Substitutions in an antibody Fv against a GntR family regulator

The binder covers two neighbouring surfaces of its target, a GntR family transcriptional regulator from Alcaligenaceae. One comprises the N-terminus and the helical stretches that follow it. The other is a short loop flanked by helices, further along the chain.

Target sequence: MRSIVGDLLLLRLGDASDGPMNQRLYRAIREAILDGTLPGDTRLPATRDLAAELSIARNTVVHVYAQLQAEGYTRSRQGNGTFVTASVPDAHLATGRSRRHQANGPSGPVLSD

Starting design: VH: EVQLEQSGAELMKPGASVKISCKATGYSSRDEGIEWIKQRPGHSLEWIGEIIPLDGDTYYNEKVKGKVTFTADASSNTAYMQLSSLTSEDSAVYYCARRNVAIDYWGQGTTLTVSS VL: DIELTQSPATLSVTPGDSVSLSCRASQSIRFSLHWYQQKSHESPRLLIKYASRLVSGIPSRFSGSGSGTDFTLSINSVETEDFGVYFCQQGQSRPLTFGGGTKLDIK

Predicted starting complex, target first:
Amino acid sequence: MRSIVGDLLLLRLGDASDGPMNQRLYRAIREAILDGTLPGDTRLPATRDLAAELSIARNTVVHVYAQLQAEGYTRSRQGNGTFVTASVPDAHLATGRSRRHQANGPSGPVLSD
Amino acid sequence: EVQLEQSGAELMKPGASVKISCKATGYSSRDEGIEWIKQRPGHSLEWIGEIIPLDGDTYYNEKVKGKVTFTADASSNTAYMQLSSLTSEDSAVYYCARRNVAIDYWGQGTTLTVSS
Amino acid sequence: DIELTQSPATLSVTPGDSVSLSCRASQSIRFSLHWYQQKSHESPRLLIKYASRLVSGIPSRFSGSGSGTDFTLSINSVETEDFGVYFCQQGQSRPLTFGGGTKLDIK
Repeated sequence: MRSIVGDLLLLRLGDASDGPMNQRLYRAIREAILDGTLPGDTRLPATRDLAAELSIARNTVVHVYAQLQAEGYTRSRQGNGTFVTASVPDAHLATGRSRRHQANGPSGPVLSD
Repeated sequence: EVQLEQSGAELMKPGASVKISCKATGYSSRDEGIEWIKQRPGHSLEWIGEIIPLDGDTYYNEKVKGKVTFTADASSNTAYMQLSSLTSEDSAVYYCARRNVAIDYWGQGTTLTVSS
Repeated sequence: DIELTQSPATLSVTPGDSVSLSCRASQSIRFSLHWYQQKSHESPRLLIKYASRLVSGIPSRFSGSGSGTDFTLSINSVETEDFGVYFCQQGQSRPLTFGGGTKLDIK
């Protein structure tokens, strides 16, 4: 059974004409974080689980998660998985991609603009 | 353009084994699943399983466990399905196909006939 | 295993008619339902993915709807090239499963 997060990412993956799978998956997760569809502190599926859900190589998911973490979109909690950061990285605010509508929960991450 | 080219038709005797190949062209990434699907005359499509060529990960329908083995050769962009201990129930058209969300590109099919 | 039931088994129509084909899942598959067309002596062709997303290059007379357990493929003003067998397929969980098909015949 595919998770709700897996379904959201599948809807954003596009097709082969949009580029290699690693770039498409990276873009799908990053954009879902930036537009608030995946709020701060959301737990992402384990890499092996997401790979199975999306029918893609685990190595592809591992590399995408590592890139997202290096860029500050996610963080690891030792033994507890990978989580969306509580705030949007400043580098992306500097590129003008900071505008997001508020997903209004009292303590949840917000979409601005 | 994506293309999946399968090996040719096979005529086999009961008890034999056969190996069907599926060569992918038109994309360089092997990290997407290659599905194997069976269609018997007058029947619907039956999913046999899948292989992820980059890692060699496989998923089999429980109904075919012990009968089917998937392998892949990354250097030639070719996936393989081996069927063992053939019976007349194995006579069908076998497809390989790429899965990208849905199954978007299908090979031309390989007809397997098992007769005594 | 998630069972998909298609109806009707055969549908005979005249070109220009509009038709709807049904697919019912034995449990919720949310939106993970895909539609394929198979013409005689050909491989299946993907028409619609994820219940309602028309694939690039497929004529706009094809559309899909539904979620959960009940799904519909619609063809507005059937053309002679549309005759063949239509299959639904669920991608929610392994094993992947297909419906029994609906044959669209010329009347």

All structures and effects on binding described here are computed, not measured. Numbering runs sequentially along each chain, without an antibody numbering scheme. Binder residues carry the prefix VH or VL, and all others belong to the target.

At the start, VL lies mainly against Met1, Arg2, Asp7, Leu10 and Leu11. VH surrounds the Ser55–Ala57 loop and also reaches Leu10, Met21 and Arg24. Each trial makes one substitution in the baseline, meaning the best design so far.

Trial 1. In the VL R94I variant, the predicted interaction with the target is greatly weakened. VL Arg94, in CDR-L3, hydrogen-bonds to the backbone of Ala52, in the helix just before the Ser55 loop. Isoleucine is shorter and has no side-chain donor, so the loss of this bond is a plausible cause. The variant yields no reliable bound structure in which to check.

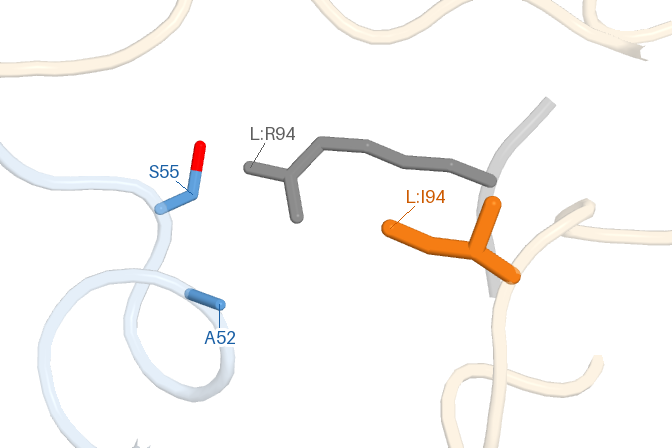
VL R94I beside Ala52 and Ser55, with the old side chain in gray, the new one in orange and target residues in blue. Here and below, any dashes link polar atoms that lie close in one sampled model; some don't hold up in repeat predictions, and the text doesn't count them.

Trial 2. In silico, the VH G33K variant's affinity falls far below the baseline's. VH Gly33, in CDR-H1, forms a main-chain hydrogen bond with the backbone of Ser55, which holds the two chains close together. The lysine variant cannot be placed on the target with confidence. A long, charged side chain probably has no room here.

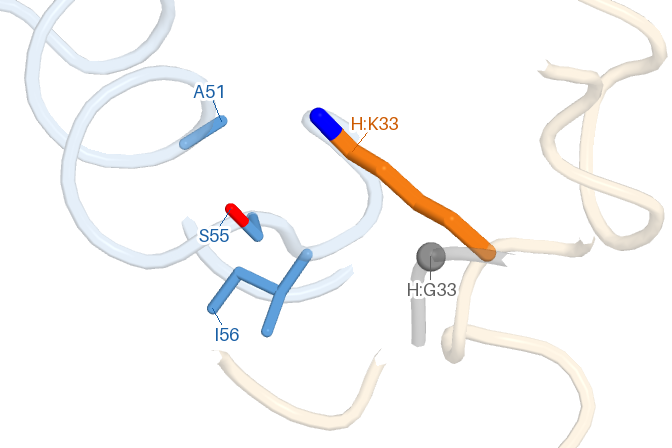
VH G33K with target residues Ala51, Ser55 and Ile56.

Trial 3. Relative to the baseline, VH L54P weakens the predicted association. VH Leu54, in CDR-H2, rests against Ala57. Proline only grazes that residue, and the neighbouring VH Asp55 loses its packing there too. The short ring and constrained backbone of proline may keep this loop from covering Ala57.

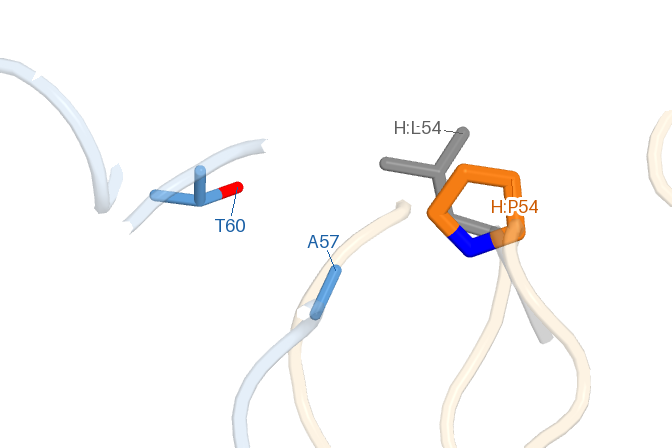
VH L54P with target residues Ala57 and Thr60.

Trial 4. In the VH D31L variant, the modelled interaction is weakened. VH Asp31, in CDR-H1, lies against Ala57 and Thr60, hydrogen-bonds to Thr60 and makes a backbone-to-backbone bond with Ala57. Leucine keeps no lasting contact with the target, and far across the interface VL Arg53 comes away from Leu11. Leucine is similar in size to aspartate, so the missing polar group is the likelier cause.

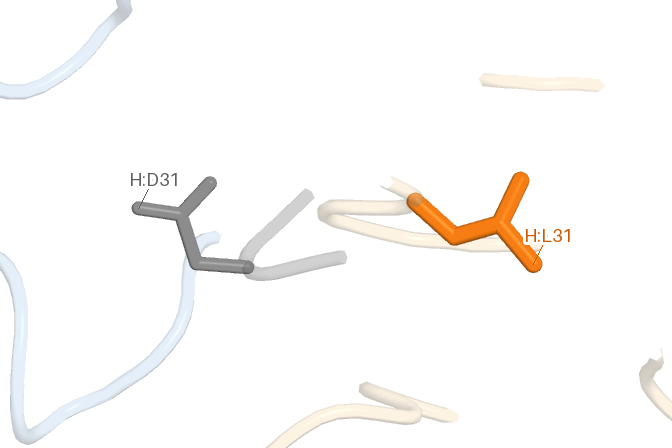
VH D31L, with the old binder overlaid on the new pose and no target residue near enough to draw.

Trial 5. The VH D31S variant's computed affinity declines relative to the baseline. Serine preserves the backbone bond with Ala57, but neither the hydrogen bond to Thr60 nor the packing on the two residues. Together with the leucine result, this suggests that the position needs both the reach and the hydrogen-bond acceptors of aspartate.

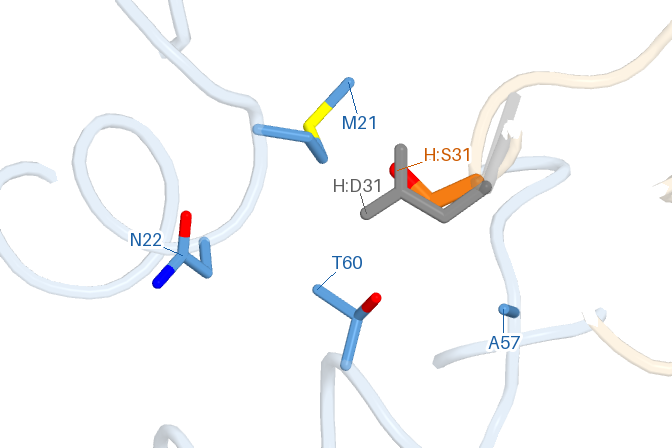
VH D31S with target residues Met21, Asn22, Ala57 and Thr60.

Trial 6. Compared with the baseline, VL S32Y is predicted to weaken the association. VL Ser32, in CDR-L1, hydrogen-bonds to Arg2. Tyrosine gives up that bond, lies against Arg2, Asp7 and Leu10, and bonds to Asp7 instead. The backbone of VL Gln92 gains a bond to Arg2, while VL Arg30 loses its bond to the Arg2 backbone. The ring touches more of the target but appears to disturb the polar network around Arg2.

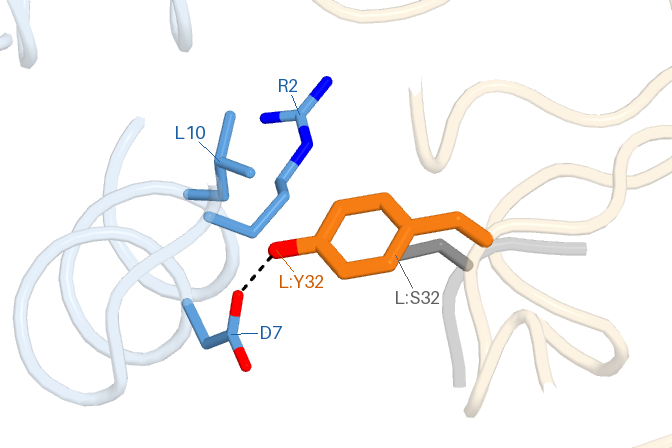
VL S32Y with target residues Arg2, Asp7 and Leu10.

Trial 7. In the VH I52H variant, the computed interaction is sharply weakened. VH Ile52, in CDR-H2, lies along Ser55, Ile56 and Ala57, spanning the target loop. With histidine, no dependable pose emerges. A flat, polar ring is probably a poor match for a close-fitting site that suits a branched aliphatic side chain.

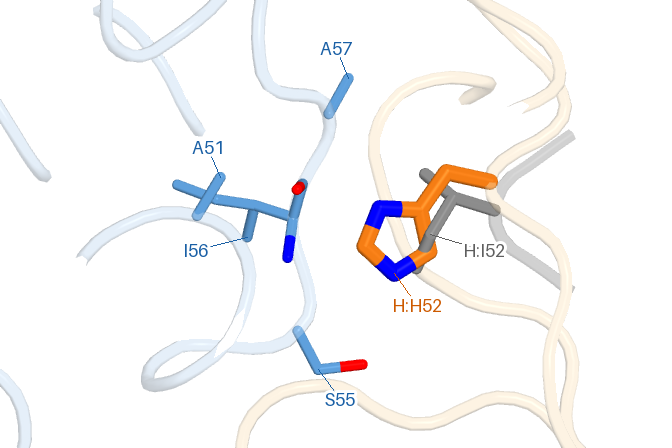
VH I52H with target residues Ala51, Ser55, Ile56 and Ala57.

Trial 8. In silico, the VH G33A variant's affinity improves over the baseline. Alanine keeps the backbone bond with Ser55 and adds packing against it, while VH Arg99 and VL Arg94 each gain a hydrogen bond to the same serine. A methyl group seems to fit where lysine does not, and it may also steady the loop by limiting backbone freedom. VH G33A is carried forward in the baseline.

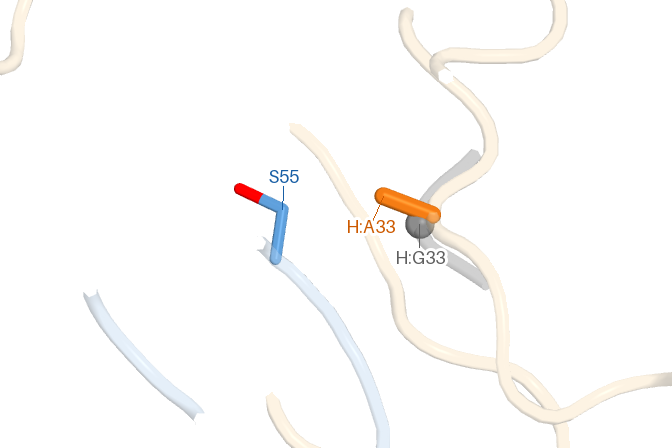
VH G33A with target residue Ser55.

Trial 9. Relative to the baseline, VL S93I leaves the predicted association about the same. In this baseline VL Ser93, in CDR-L3, only brushes Met1. Isoleucine packs against it and VL Gln92 gains contact with Arg2, but VH Asp31 loses contact with Met21. Extra hydrophobic contact with a terminal, probably mobile, methionine seems to be worth little, and serine is kept.

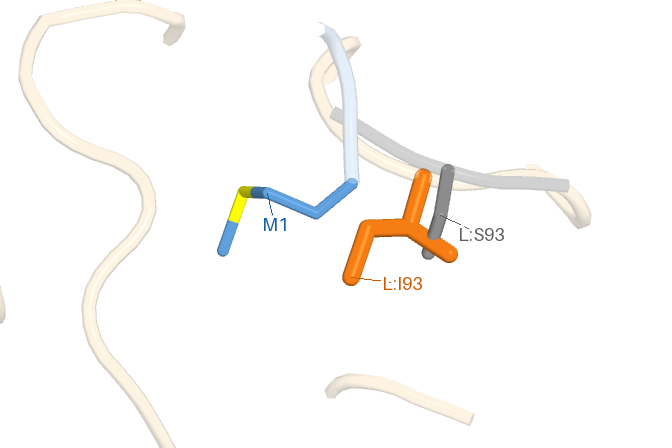
VL S93I with target residue Met1.

Trial 10. In the VH V101L variant, the modelled interaction is strengthened. VH Val101, in CDR-H3, touches Leu10. Leucine instead settles against Leu13, Met21 and Leu54, and VH Asn100 gains contact with Ala16. The longer side chain appears to reach a hydrophobic patch that joins the two target surfaces. That evidently outweighs the loss of the salt bridge from VH Glu32 to Arg24, and of the packing of VH Asp31 on Met21 and VH Ala33 on Ser55. VH V101L joins VH G33A in the baseline.

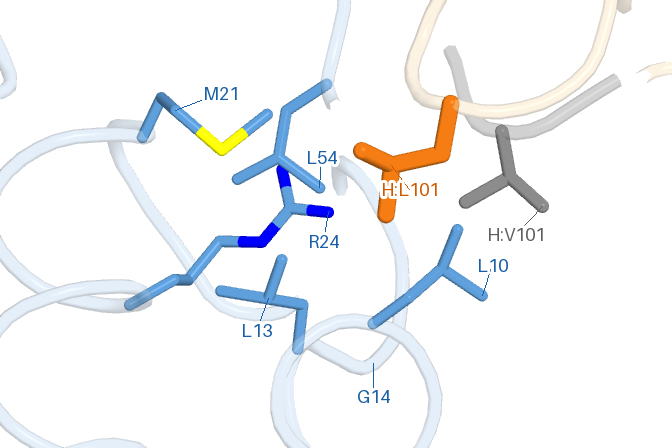
VH V101L, with the old binder overlaid on the new pose, among target residues Leu10, Leu13, Met21, Arg24 and Leu54.

Trial 11. The VL S93A variant's computed affinity is on par with the baseline. VL Ser93 now packs against Met1, whereas alanine makes only marginal contact. Since neither a larger nor a smaller side chain changes the outcome, this contact probably contributes little. Serine again stays.

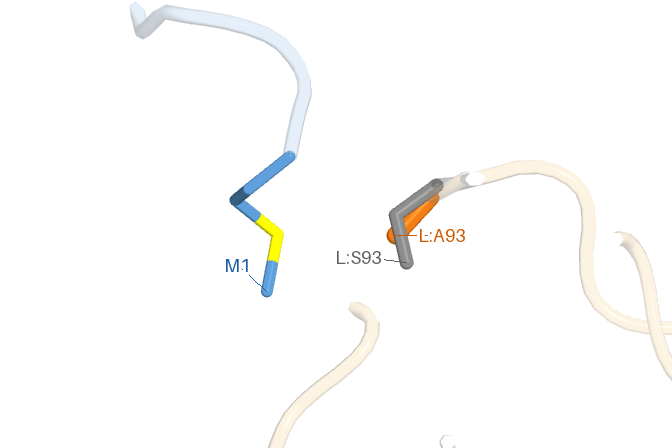
VL S93A with target residue Met1.

Trial 12. Compared with the baseline, VL Q92M does not appreciably alter the predicted association. VL Gln92, in CDR-L3, lies against Met1 and hydrogen-bonds to both the side chain and the backbone of Arg2. Methionine retains only the backbone-to-backbone bond, but packs on both residues. That packing may compensate for the lost polar contacts. The baseline keeps glutamine.

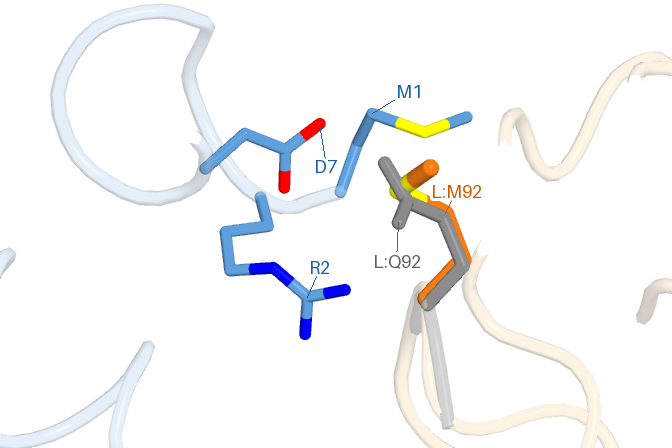
VL Q92M with target residues Met1, Arg2 and Asp7.

Trial 13. In the VH I52V variant, the modelled interaction is preserved. Valine, one carbon shorter than isoleucine, still covers Ile56 and Ala57. It no longer reaches Ser55, but VH Ala33 regains its packing there. A compact, branched, nonpolar side chain seems to be sufficient, though valine offers no gain and is not adopted.

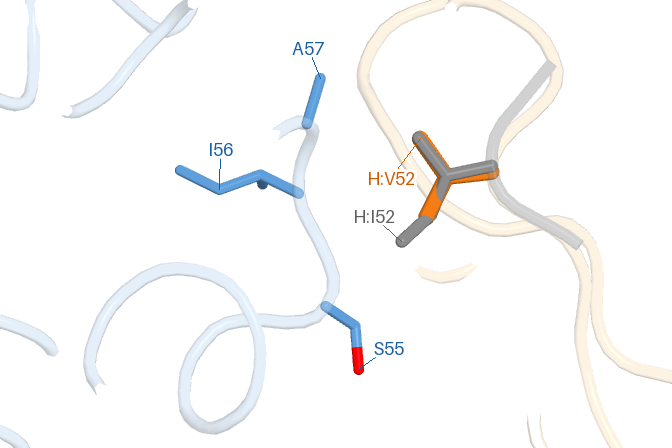
VH I52V with target residues Ser55, Ile56 and Ala57.

Trial 14. In silico, the VH R99Q variant's affinity declines relative to the baseline. VH Arg99, in CDR-H3, packs against Ser55 and hydrogen-bonds to it, while sitting close to the like charge of Arg2. Glutamine removes that potential repulsion but hardly reaches Ser55. VH Leu101 also loses Leu54, and VL Gln92 loses a bond to Arg2. The contacts that arginine supports appear to be worth more than its electrostatic cost.

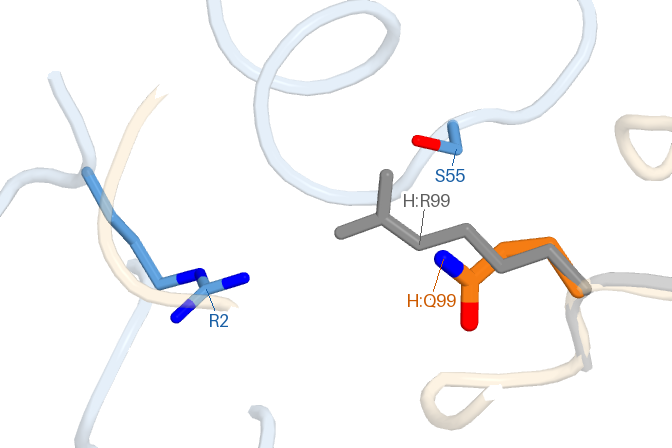
VH R99Q with target residues Arg2 and Ser55.

Trial 15. Relative to the baseline, VL F31L weakens the predicted association. VL Phe31, in CDR-L1, now lies across Asp7, Leu10 and Leu11 on the first helix. Leucine keeps only Leu11, and VH Leu101 loses Leu54. VL Arg30 gains packing on Asp7 and VL Arg53 a bond to the Leu11 backbone, but these do not make up the difference. The broad ring is probably needed to span a full turn of the helix.

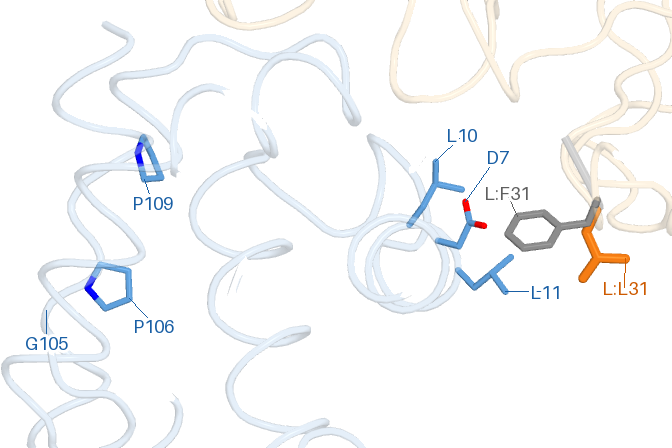
VL F31L with Asp7, Leu10 and Leu11, and the target's C-terminal Gly105, Pro106 and Pro109.

Trial 16. In the VH I52W variant, the computed interaction is greatly weakened. The packing of isoleucine along Ser55, Ile56 and Ala57 gives way to a complex too uncertain to interpret. With valine tolerated and histidine strongly disfavoured, the likely explanation is that rings do not fit against this loop.

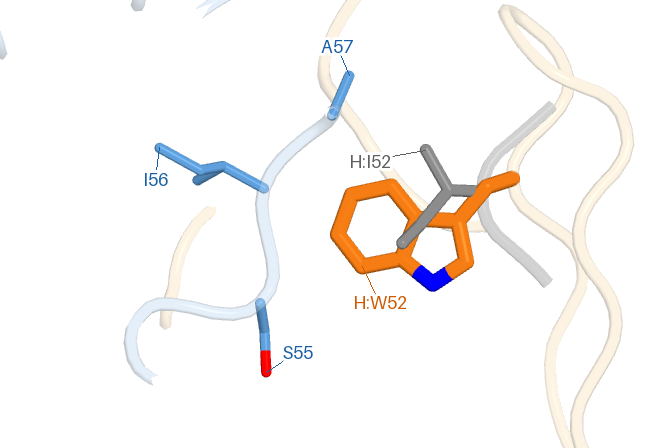
VH I52W with target residues Ser55, Ile56 and Ala57.

Trial 17. The VL S32W variant's predicted affinity drops below the baseline's. Tryptophan trades the serine's hydrogen bond to Arg2 for packing on Arg2 and Leu10, and VH Leu101 gains contact with Leu10. However, VL Arg30 and VL Gln92 each lose a bond to the Arg2 backbone, and VL Gln92 leaves Met1. As with tyrosine, bulk here seems to disrupt the hold on the target's N-terminus.

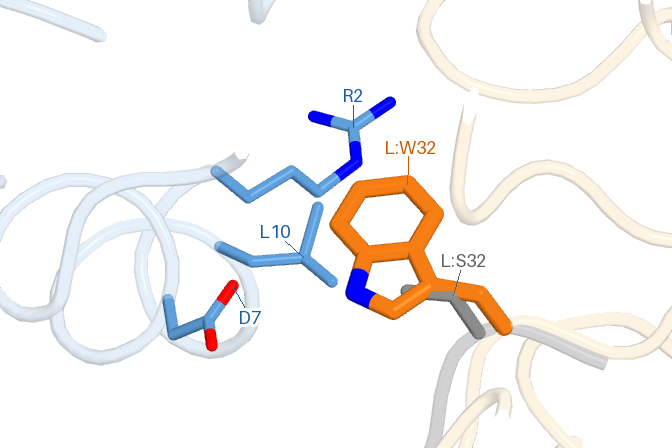
VL S32W with target residues Arg2, Asp7 and Leu10.

Trial 18. Compared with the baseline, VL S52T leaves the modelled association essentially unchanged. Neither serine nor threonine at this CDR-L2 position makes steady contact with the target. The adjacent VL Arg53 gains a bond to the Leu11 backbone without evident benefit, and the substitution is not kept.

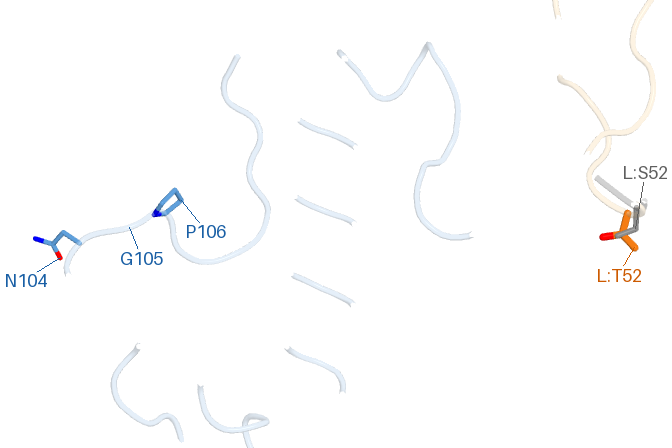
VL S52T with target residues Asn104, Gly105 and Pro106.

The best design overall is VH G33A + VH V101L. It has a confidently modelled interface and is predicted to bind far better than the starting design.

Final design: VH: EVQLEQSGAELMKPGASVKISCKATGYSSRDEAIEWIKQRPGHSLEWIGEIIPLDGDTYYNEKVKGKVTFTADASSNTAYMQLSSLTSEDSAVYYCARRNLAIDYWGQGTTLTVSS VL: DIELTQSPATLSVTPGDSVSLSCRASQSIRFSLHWYQQKSHESPRLLIKYASRLVSGIPSRFSGSGSGTDFTLSINSVETEDFGVYFCQQGQSRPLTFGGGTKLDIK

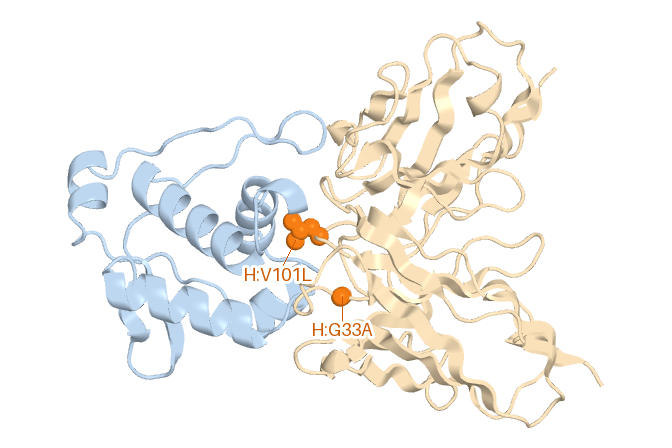
The final complex, with the target in pale blue, the binder in pale orange and the side chains that differ from the start as orange spheres.

Around the Ser55–Ala57 loop, the predictions favor a close fit with little added bulk. They prefer alanine at VH 33, isoleucine or valine at VH 52, and leucine over proline at VH 54. Polar side chains with enough reach complete this site: VH Asp31 bonds to Thr60, VH Arg99 to Ser55, and VL Arg94 to both Ser55 and the Ala52 backbone.

On the hydrophobic surfaces, the predictions favor side chains large enough to bridge several residues. Leucine at VH 101 joins Leu13, Met21 and Leu54, and phenylalanine at VL 31 spans Asp7, Leu10 and Leu11. Beside Arg2 they favor the small, polar VL Ser32, which leaves the bonds from VL Arg30 and VL Gln92 intact. VL 52, 92 and 93 tolerate the substitutions tried but gain nothing from them.

The changes to avoid, on these predictions, are lysine at VH 33, rings at VH 52 or VL 32, and replacements that give up the polar contacts of VH Asp31, VH Arg99 or VL Arg94.